Engineer: An exposed tryptophan marks a largely helical patch on our target, a MafI family immunity protein.

The target sequence is MDWDELNGKLRGVVLEVAHLLLPAEVQDIWEYIDYDEPGLAFETLCTQLHEHDSVVSADTVGRLREVGSAMDLEPRQWQILRVSN

The starting nanobody, numbered sequentially along its chain, is QVQLQESGGGLVQPGGSLRLSCAASGSTSGIFLMGWYRQPPGKQREWVATIKSDGTAAYADSVKGRFAISRDNAKNTVYLQMNDLKPEDTAVYYCNAMLRTDESWGQGTQVTVSS

Here is the predicted structure of the unmutated complex.
């Protein structure tokens, strides 16, 4: 997966879950991607979803796993999220 | 405060098309995301598509290639063009707008895809 594809997938997940986040968080995460900080953007995204006690779908976790794994990030970042059945 | 009004829903046959509109009114200058969600009968609300003020858009896998979201910034209106409609697209469609400090939801418009 190249960097343009990874950033596209990451932006897609941010837009998918934006309603579970505060507006300022969405803007910060988006800015991190714009300034070539996709790792920070991903970590912030997962951390804020967790801090809000958000419930996400299994499909959403799958997209997070794909992106996080492509960056060799720690799996616990998405594995701690609450998943709806 | 922002108020959202959806329109364009209705009954359509499989393979047909509909265009949904969501007009924003009120203090609209701060809107940076608008999106569509849907709630099928007896199911939880699910994400359909979102568009950012710069035109960047994302779609749920189930609608990619069939649905297109677009935005008229001058009218503070977002559209959802729905093509090749299927019975599983039957749902109440809700518009959402995200502002800097707040979020607003429309009241929904029914889309029914049936023979």
């Amino acid at each position: 997966m190249d960097w343009d594809e990874l950033n596209g997938k990451l932006r897609g997940v941010v837009l998918e879950v934006a309603h579970l986040l505060l507006p300022a968080e969405v803007q910060d995460i988006w800015e991190y991607i714009d300034y070539d900080e996709p790792g920070l953007a991903f970590e912030t995204l997962c951390t804020q979803l967790h801090e809000h006690d958000s419930v996400v779908s299994a499909d959403t976790v799958g997209r997070l796993r794909e992106v996080g794994s492509a960056m060799d990030l720690e799996p616990r970042q998405w594995q701690i999220l609450r998943v709806s059945n | 405060q922002v108020q959202l009004q959806e329109s364009g829903g209705g009954l359509v046959q499989p393979g047909g098309s509909l265009r949904l509109s969501c007009a924003a009114s009120g203090s609209t200058s701060g809107i940076f995301l608008m999106g569509w969600y849907r709630q099928p009968p007896g199911k939880q609300r699910e994400w359909v598509a979102t568009i950012k003020s710069d035109g960047t858009a994302a779609y749920a896998d189930s609608v990619k290639g069939r649905f297109a979201i677009s935005r008229d910034n001058a009218k503070n209106t977002v559209y959802l063009q729905m093509n090749d409609l299927k019975p599983e697209d039957t749902a109440v469609y809700y518009c959402n707008a995200m502002l800097r400090t707040d979020e607003s939801w429309g009241q929904g418009t029914q889309v029914t895809v049936s023979s």

Analyst: Every structure here is a model, and each verdict on binding is computed from it rather than measured. Each candidate is compared with the parent sequence, the best design so far.

Engineer: The nanobody's Phe32, in CDR1, lies against target Pro23, Val26 and Gln27. What does Phe32Glu do?

Analyst: It is a poorer predicted binder. Glutamate only grazes Gln27, probably leaving a mostly nonpolar patch uncovered.

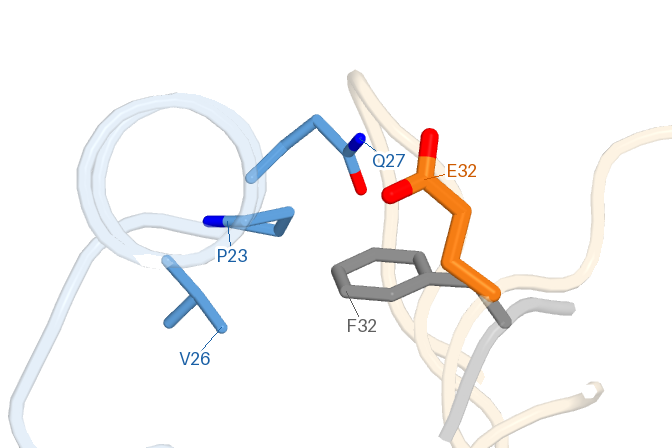
Phe32Glu beside Pro23, Val26 and Gln27, with the old side chain gray, the new one orange and target residues blue. Dashes in these pictures mark polar contacts in a single prediction; the text counts only contacts that most of the models share.

Engineer: In CDR3, Met98 rests on target Ala18, Pro23 and Val26, while Asp102 brushes Pro23. What about Met98Leu with Asp102Gln?

Analyst: The pair comes out far behind in the prediction. No reliable pose emerges, and either mutation could be responsible.

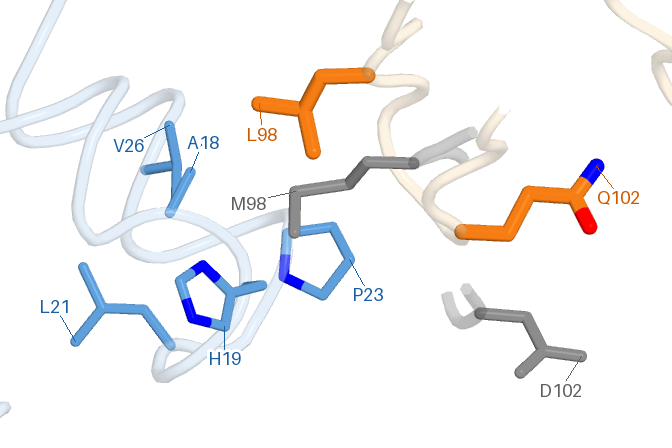
Met98Leu and Asp102Gln near target Ala18, Pro23 and Val26.

Engineer: Leu33 in CDR1 and Ala58 in CDR2 both touch target Leu15. Suppose we combine Leu33Lys and Ala58Asp?

Analyst: That is predicted to weaken binding greatly, and the pose is uncertain. Burying charges against a leucine may be costly.

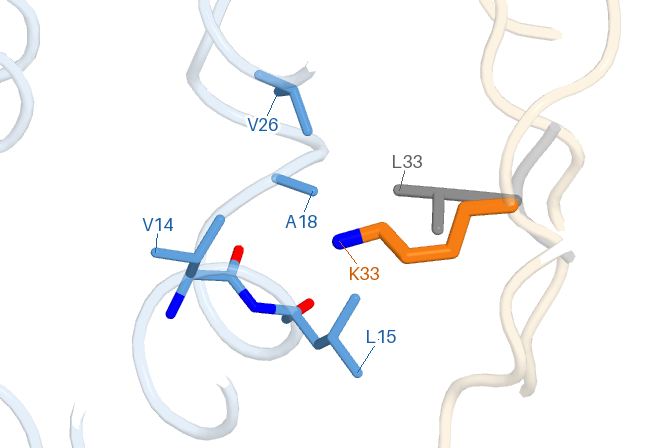
Leu33Lys overlaid on the parent pose, near target Leu15, Ala18 and Val26.

Engineer: And Met98Leu alone, at the contact with target Ala18, Pro23 and Val26?

Analyst: It scores below the parent, without a dependable pose. Branched leucine may fit less well than methionine. The drop is smaller than with Asp102Gln included, suggesting that mutation added harm.

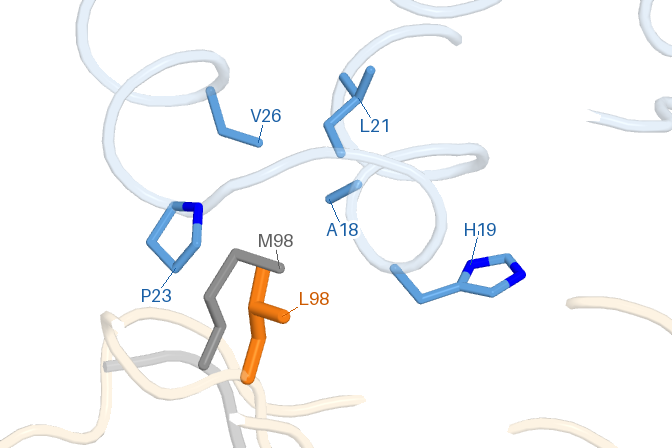
Met98Leu near target Ala18, Pro23 and Val26.

Engineer: How does Ala58His with Asp102Glu fare, where alanine meets target Leu15 and aspartate skims Pro23?

Analyst: It is about level in the prediction, so the parent stays. The pose shifts: His58 hydrogen-bonds to target Arg11 and touches Trp30, and the binder's Lys52 forms a salt bridge with Asp34. Losses, including the hydrogen bond from binder Tyr37 to target His19, may offset those gains.

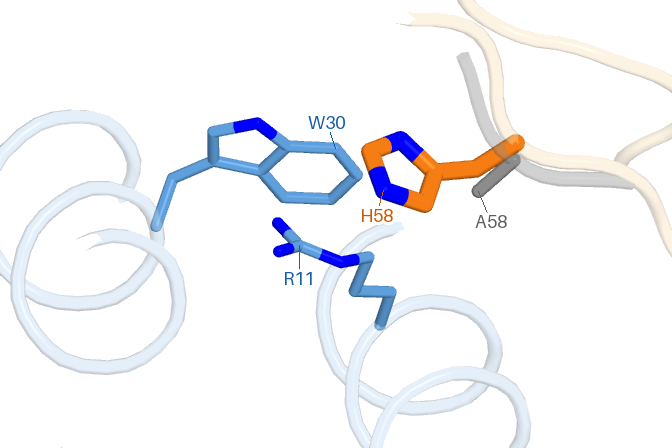
Ala58His near target Arg11 and Trp30, with the old binder overlaid on the new pose.

Engineer: Ala58Gly removes the methyl group resting on target Leu15. Does that matter?

Analyst: Predicted binding is essentially unchanged, and we keep alanine. Glycine hardly reaches Leu15, so the methyl seems to contribute little.

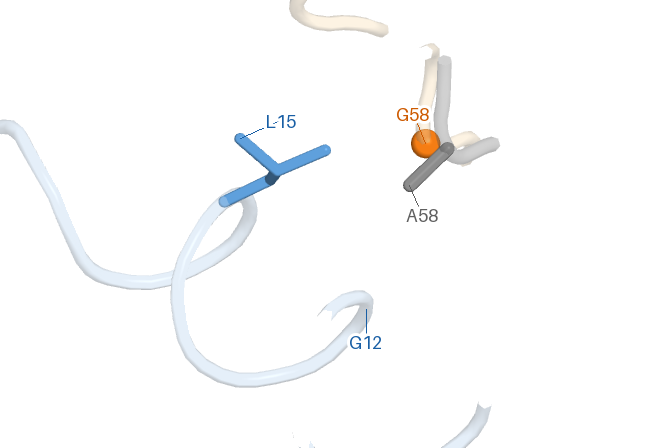
Ala58Gly near target Gly12 and Leu15.

Engineer: Leu33 touches target Leu15, while Asp54 in CDR2 has no lasting contact. What about Leu33Pro with Asp54Asn?

Analyst: This candidate is a much poorer predicted binder, with no settled pose. Proline could distort the backbone, though its effect isn't isolated.

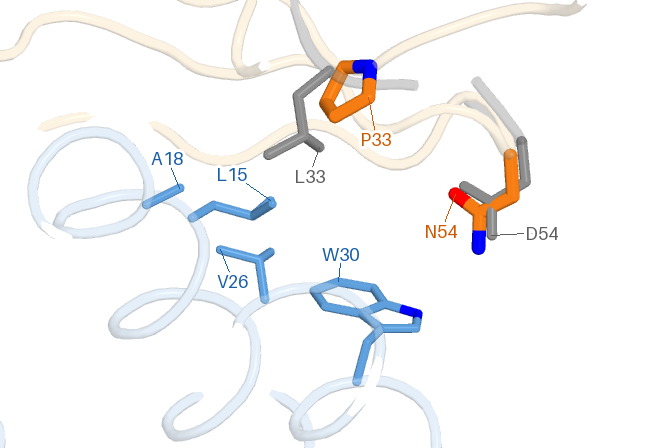
Leu33Pro and Asp54Asn overlaid on the parent pose, near target Leu15 and Trp30.

Engineer: Now Met98Leu, over target Ala18, Pro23 and Val26, joins Arg100Ile, where arginine lightly touches Pro23, Ala24 and Gln27.

Analyst: It comes out behind in the prediction, again without a trustworthy pose. Met98Leu alone does likewise, so isoleucine offers no evident rescue.

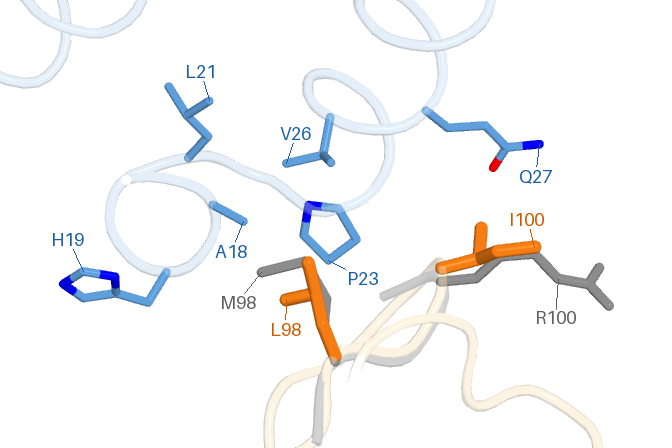
Met98Leu and Arg100Ile near target Ala18, Pro23, Val26 and Gln27.

Engineer: Thr50 in CDR2 sits against target Leu15 and hydrogen-bonds to its backbone, and Asp102 grazes Pro23. What of Thr50Asp with Asp102Tyr?

Analyst: They score far below the parent, and the pose is unresolved. Aspartate may be unwelcome beside Leu15 and the acidic Glu16, but tyrosine could share the blame.

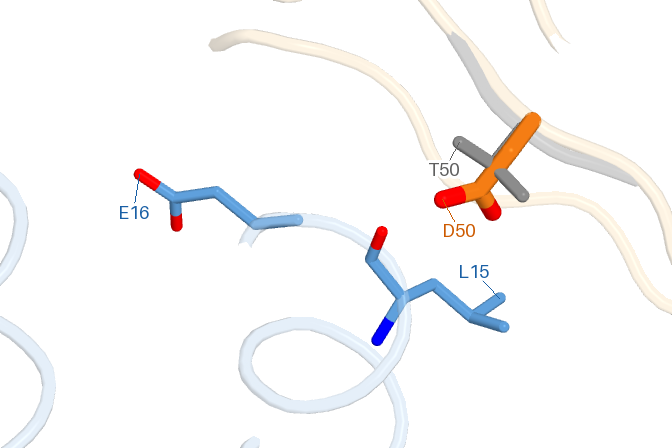
Thr50Asp overlaid on the parent pose, near target Leu15 and Glu16.

Engineer: What if Met98Val replaces the methionine lying on target Ala18, Pro23 and Val26?

Analyst: Predicted binding weakens sharply, with no credible pose. Valine is shorter than leucine and fares worse, suggesting this position needs reach.

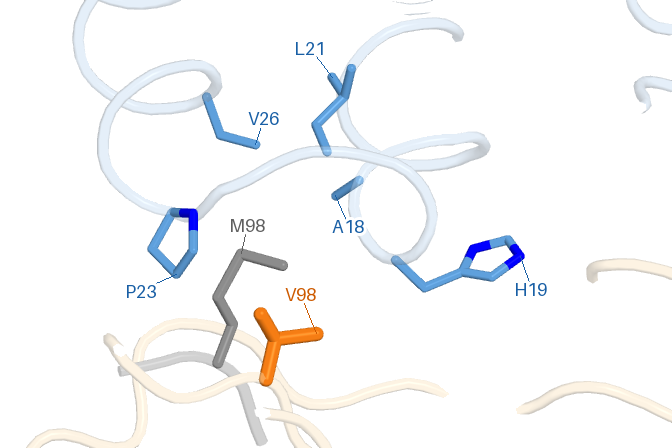
Met98Val near target Ala18, Pro23 and Val26.

Engineer: Ala57 in CDR2 just reaches target Leu15, and Glu103 in CDR3 leans on His19. How about Ala57Ile with Glu103Lys?

Analyst: This candidate comes out far ahead in the prediction and becomes the parent sequence. Lys103 hydrogen-bonds to the target backbone at His19 and Leu21, while Ile57 remains peripheral. Lysine can donate to carbonyls near a helix end, as glutamate cannot. That is a plausible reason, though neither mutation appears alone.

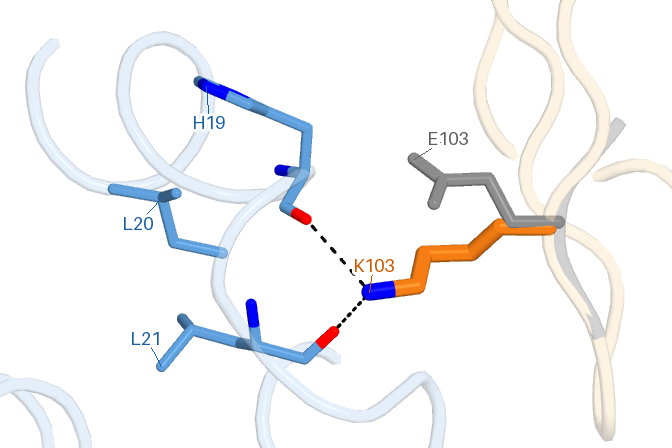
Glu103Lys near target His19, Leu20 and Leu21.

Engineer: In this parent, Asp54 hydrogen-bonds to target Trp30, and Ala58 touches Leu15. What happens with Asp54Asn and Ala58Phe?

Analyst: They score far below it. Phe58 contacts target Arg11, Leu15 and Trp30, but Asn54 loses hold of Trp30. The binder's Tyr37 also loses its bond to His19, and its Asp61 the salt bridge with Arg63. The new packing apparently cannot repay those losses.

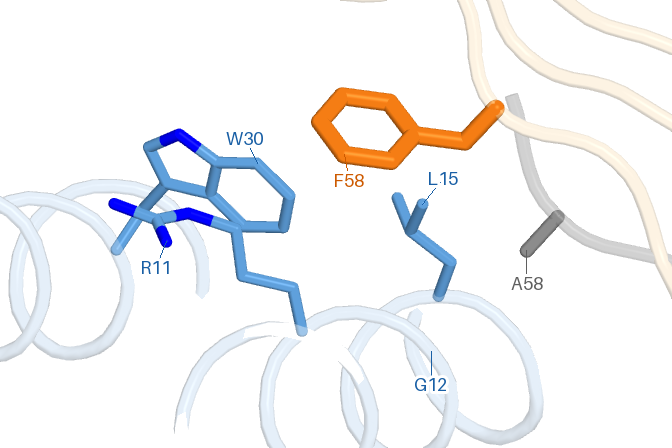
Ala58Phe near target Arg11, Leu15 and Trp30.

Engineer: Phe32 covers target Pro23, Val26 and Gln27, while Asn96 in CDR3 makes no steady contact. And Phe32Tyr with Asn96Arg?

Analyst: The result is a far poorer predicted binder whose pose is unclear. The added hydroxyl or the bulky arginine might crowd the interface.

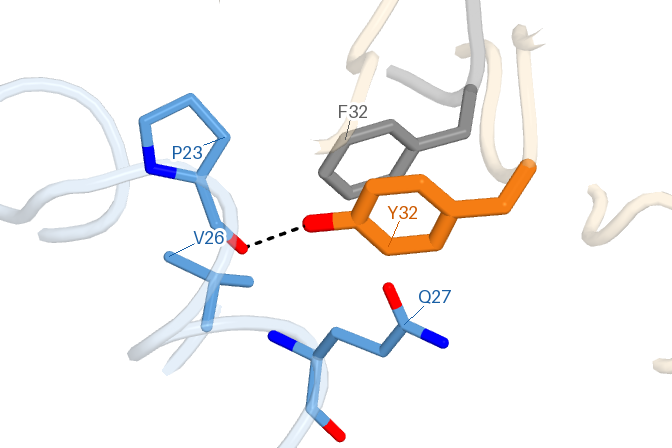
Phe32Tyr near target Pro23, Val26 and Gln27.

Engineer: Take Met98Phe with Leu99Arg. Methionine contacts target Ala18, Pro23 and Val26, and leucine only brushes Pro23.

Analyst: The pair is predicted to strengthen binding, so both enter the parent sequence. Phe98 lies against target Ala18, His19 and Pro23, while Arg99 stays marginal and the binder's Leu33 eases off Leu15. A flat ring may supply the reach that leucine and valine lack, though arginine could also help this acidic target bind.

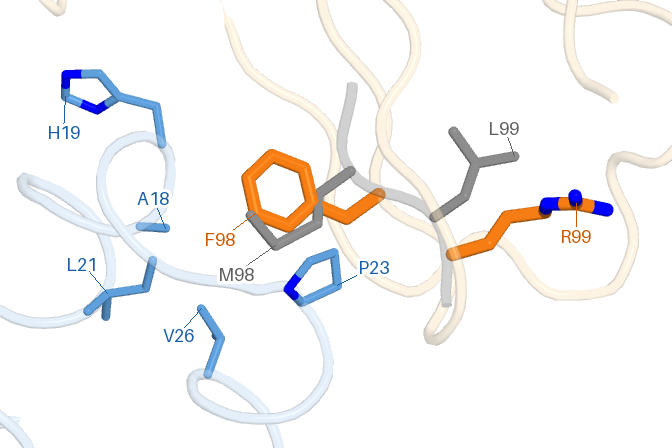
Met98Phe and Leu99Arg near target Ala18, His19 and Pro23.

Engineer: Thr50 still rests on target Leu15. What does Thr50Ile do?

Analyst: It falls far behind in the prediction. Isoleucine keeps that contact, but binder Tyr37 loses its hydrogen bond to target His19. Perhaps the larger side chain disturbs the fit.

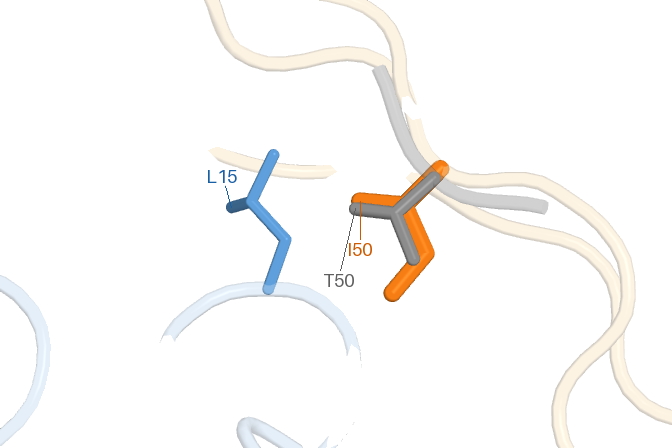
Thr50Ile beside target Leu15.

Engineer: Leu33 now only skims target Leu15, Ala18 and Val26. What about Leu33Gln?

Analyst: It is predicted to weaken binding considerably. Gln33 hydrogen-bonds to target Trp30, while the binder's Asp54 loses its own bond there. As with lysine and proline, leucine's nonpolar bulk may be missed, even where its contacts are light.

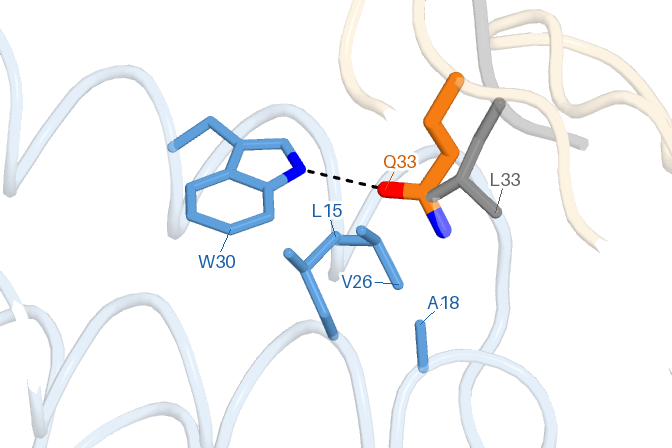
Leu33Gln near target Leu15, Ala18, Val26 and Trp30.

Engineer: Lys52 in CDR2 lies along target Leu15 and Trp30. How does Lys52Phe fare?

Analyst: It is a better predicted binder and becomes the parent sequence. Phenylalanine keeps both contacts, and an aromatic ring probably suits these hydrophobic neighbors better than a charged chain. The binder's Asp54 now also presses against Trp30, although it comes close to the like-charged Asp34 of the target.

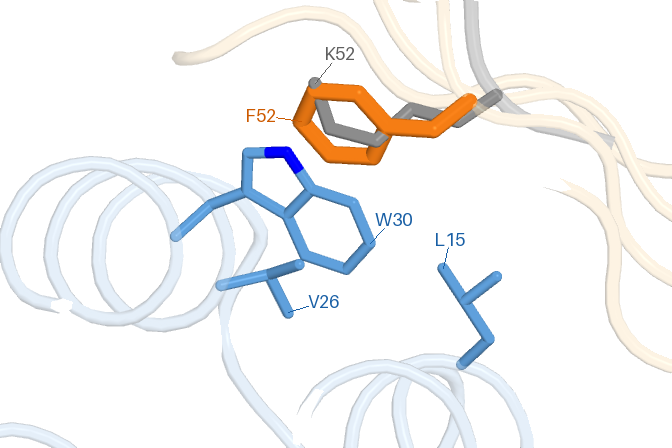
Lys52Phe near target Leu15, Val26 and Trp30.

Engineer: Which design is best overall?

Analyst: The one carrying Lys52Phe, Ala57Ile, Met98Phe, Leu99Arg and Glu103Lys. It comes out far ahead of the start in the prediction, with a confidently modeled interface.

Its sequence is QVQLQESGGGLVQPGGSLRLSCAASGSTSGIFLMGWYRQPPGKQREWVATIFSDGTIAYADSVKGRFAISRDNAKNTVYLQMNDLKPEDTAVYYCNAFRRTDKSWGQGTQVTVSS

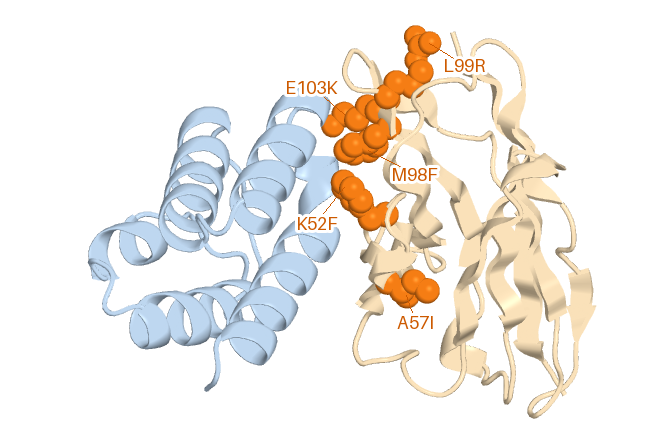
The final complex, with the target pale blue, the binder pale orange and side chains that differ from the start as orange spheres.

Engineer: So what does this target want from a binder?

Analyst: The predictions favor aromatic cover for its nonpolar surface: binder Phe32 over Pro23, Val26 and Gln27, Phe52 over Leu15 and Trp30, and Phe98 over Ala18 and Pro23. Around target Leu15, they favor keeping the binder's Leu33, a compact Thr50 and a small residue at 58, beside framework Trp47.

Polar partners complete the modeled interface. Binder Tyr37 hydrogen-bonds to target His19, Asp54 to Trp30, and Lys103 to the backbone of His19 and Leu21. Binder Arg100 engages Ala24 and Gln27 and forms a salt bridge with Asp28.

The predictions argue against glutamate at binder position 32, glutamine at 33, isoleucine at 50, and leucine or valine at 98. Charges beside target Leu15 also look risky, though that evidence comes largely from paired mutations.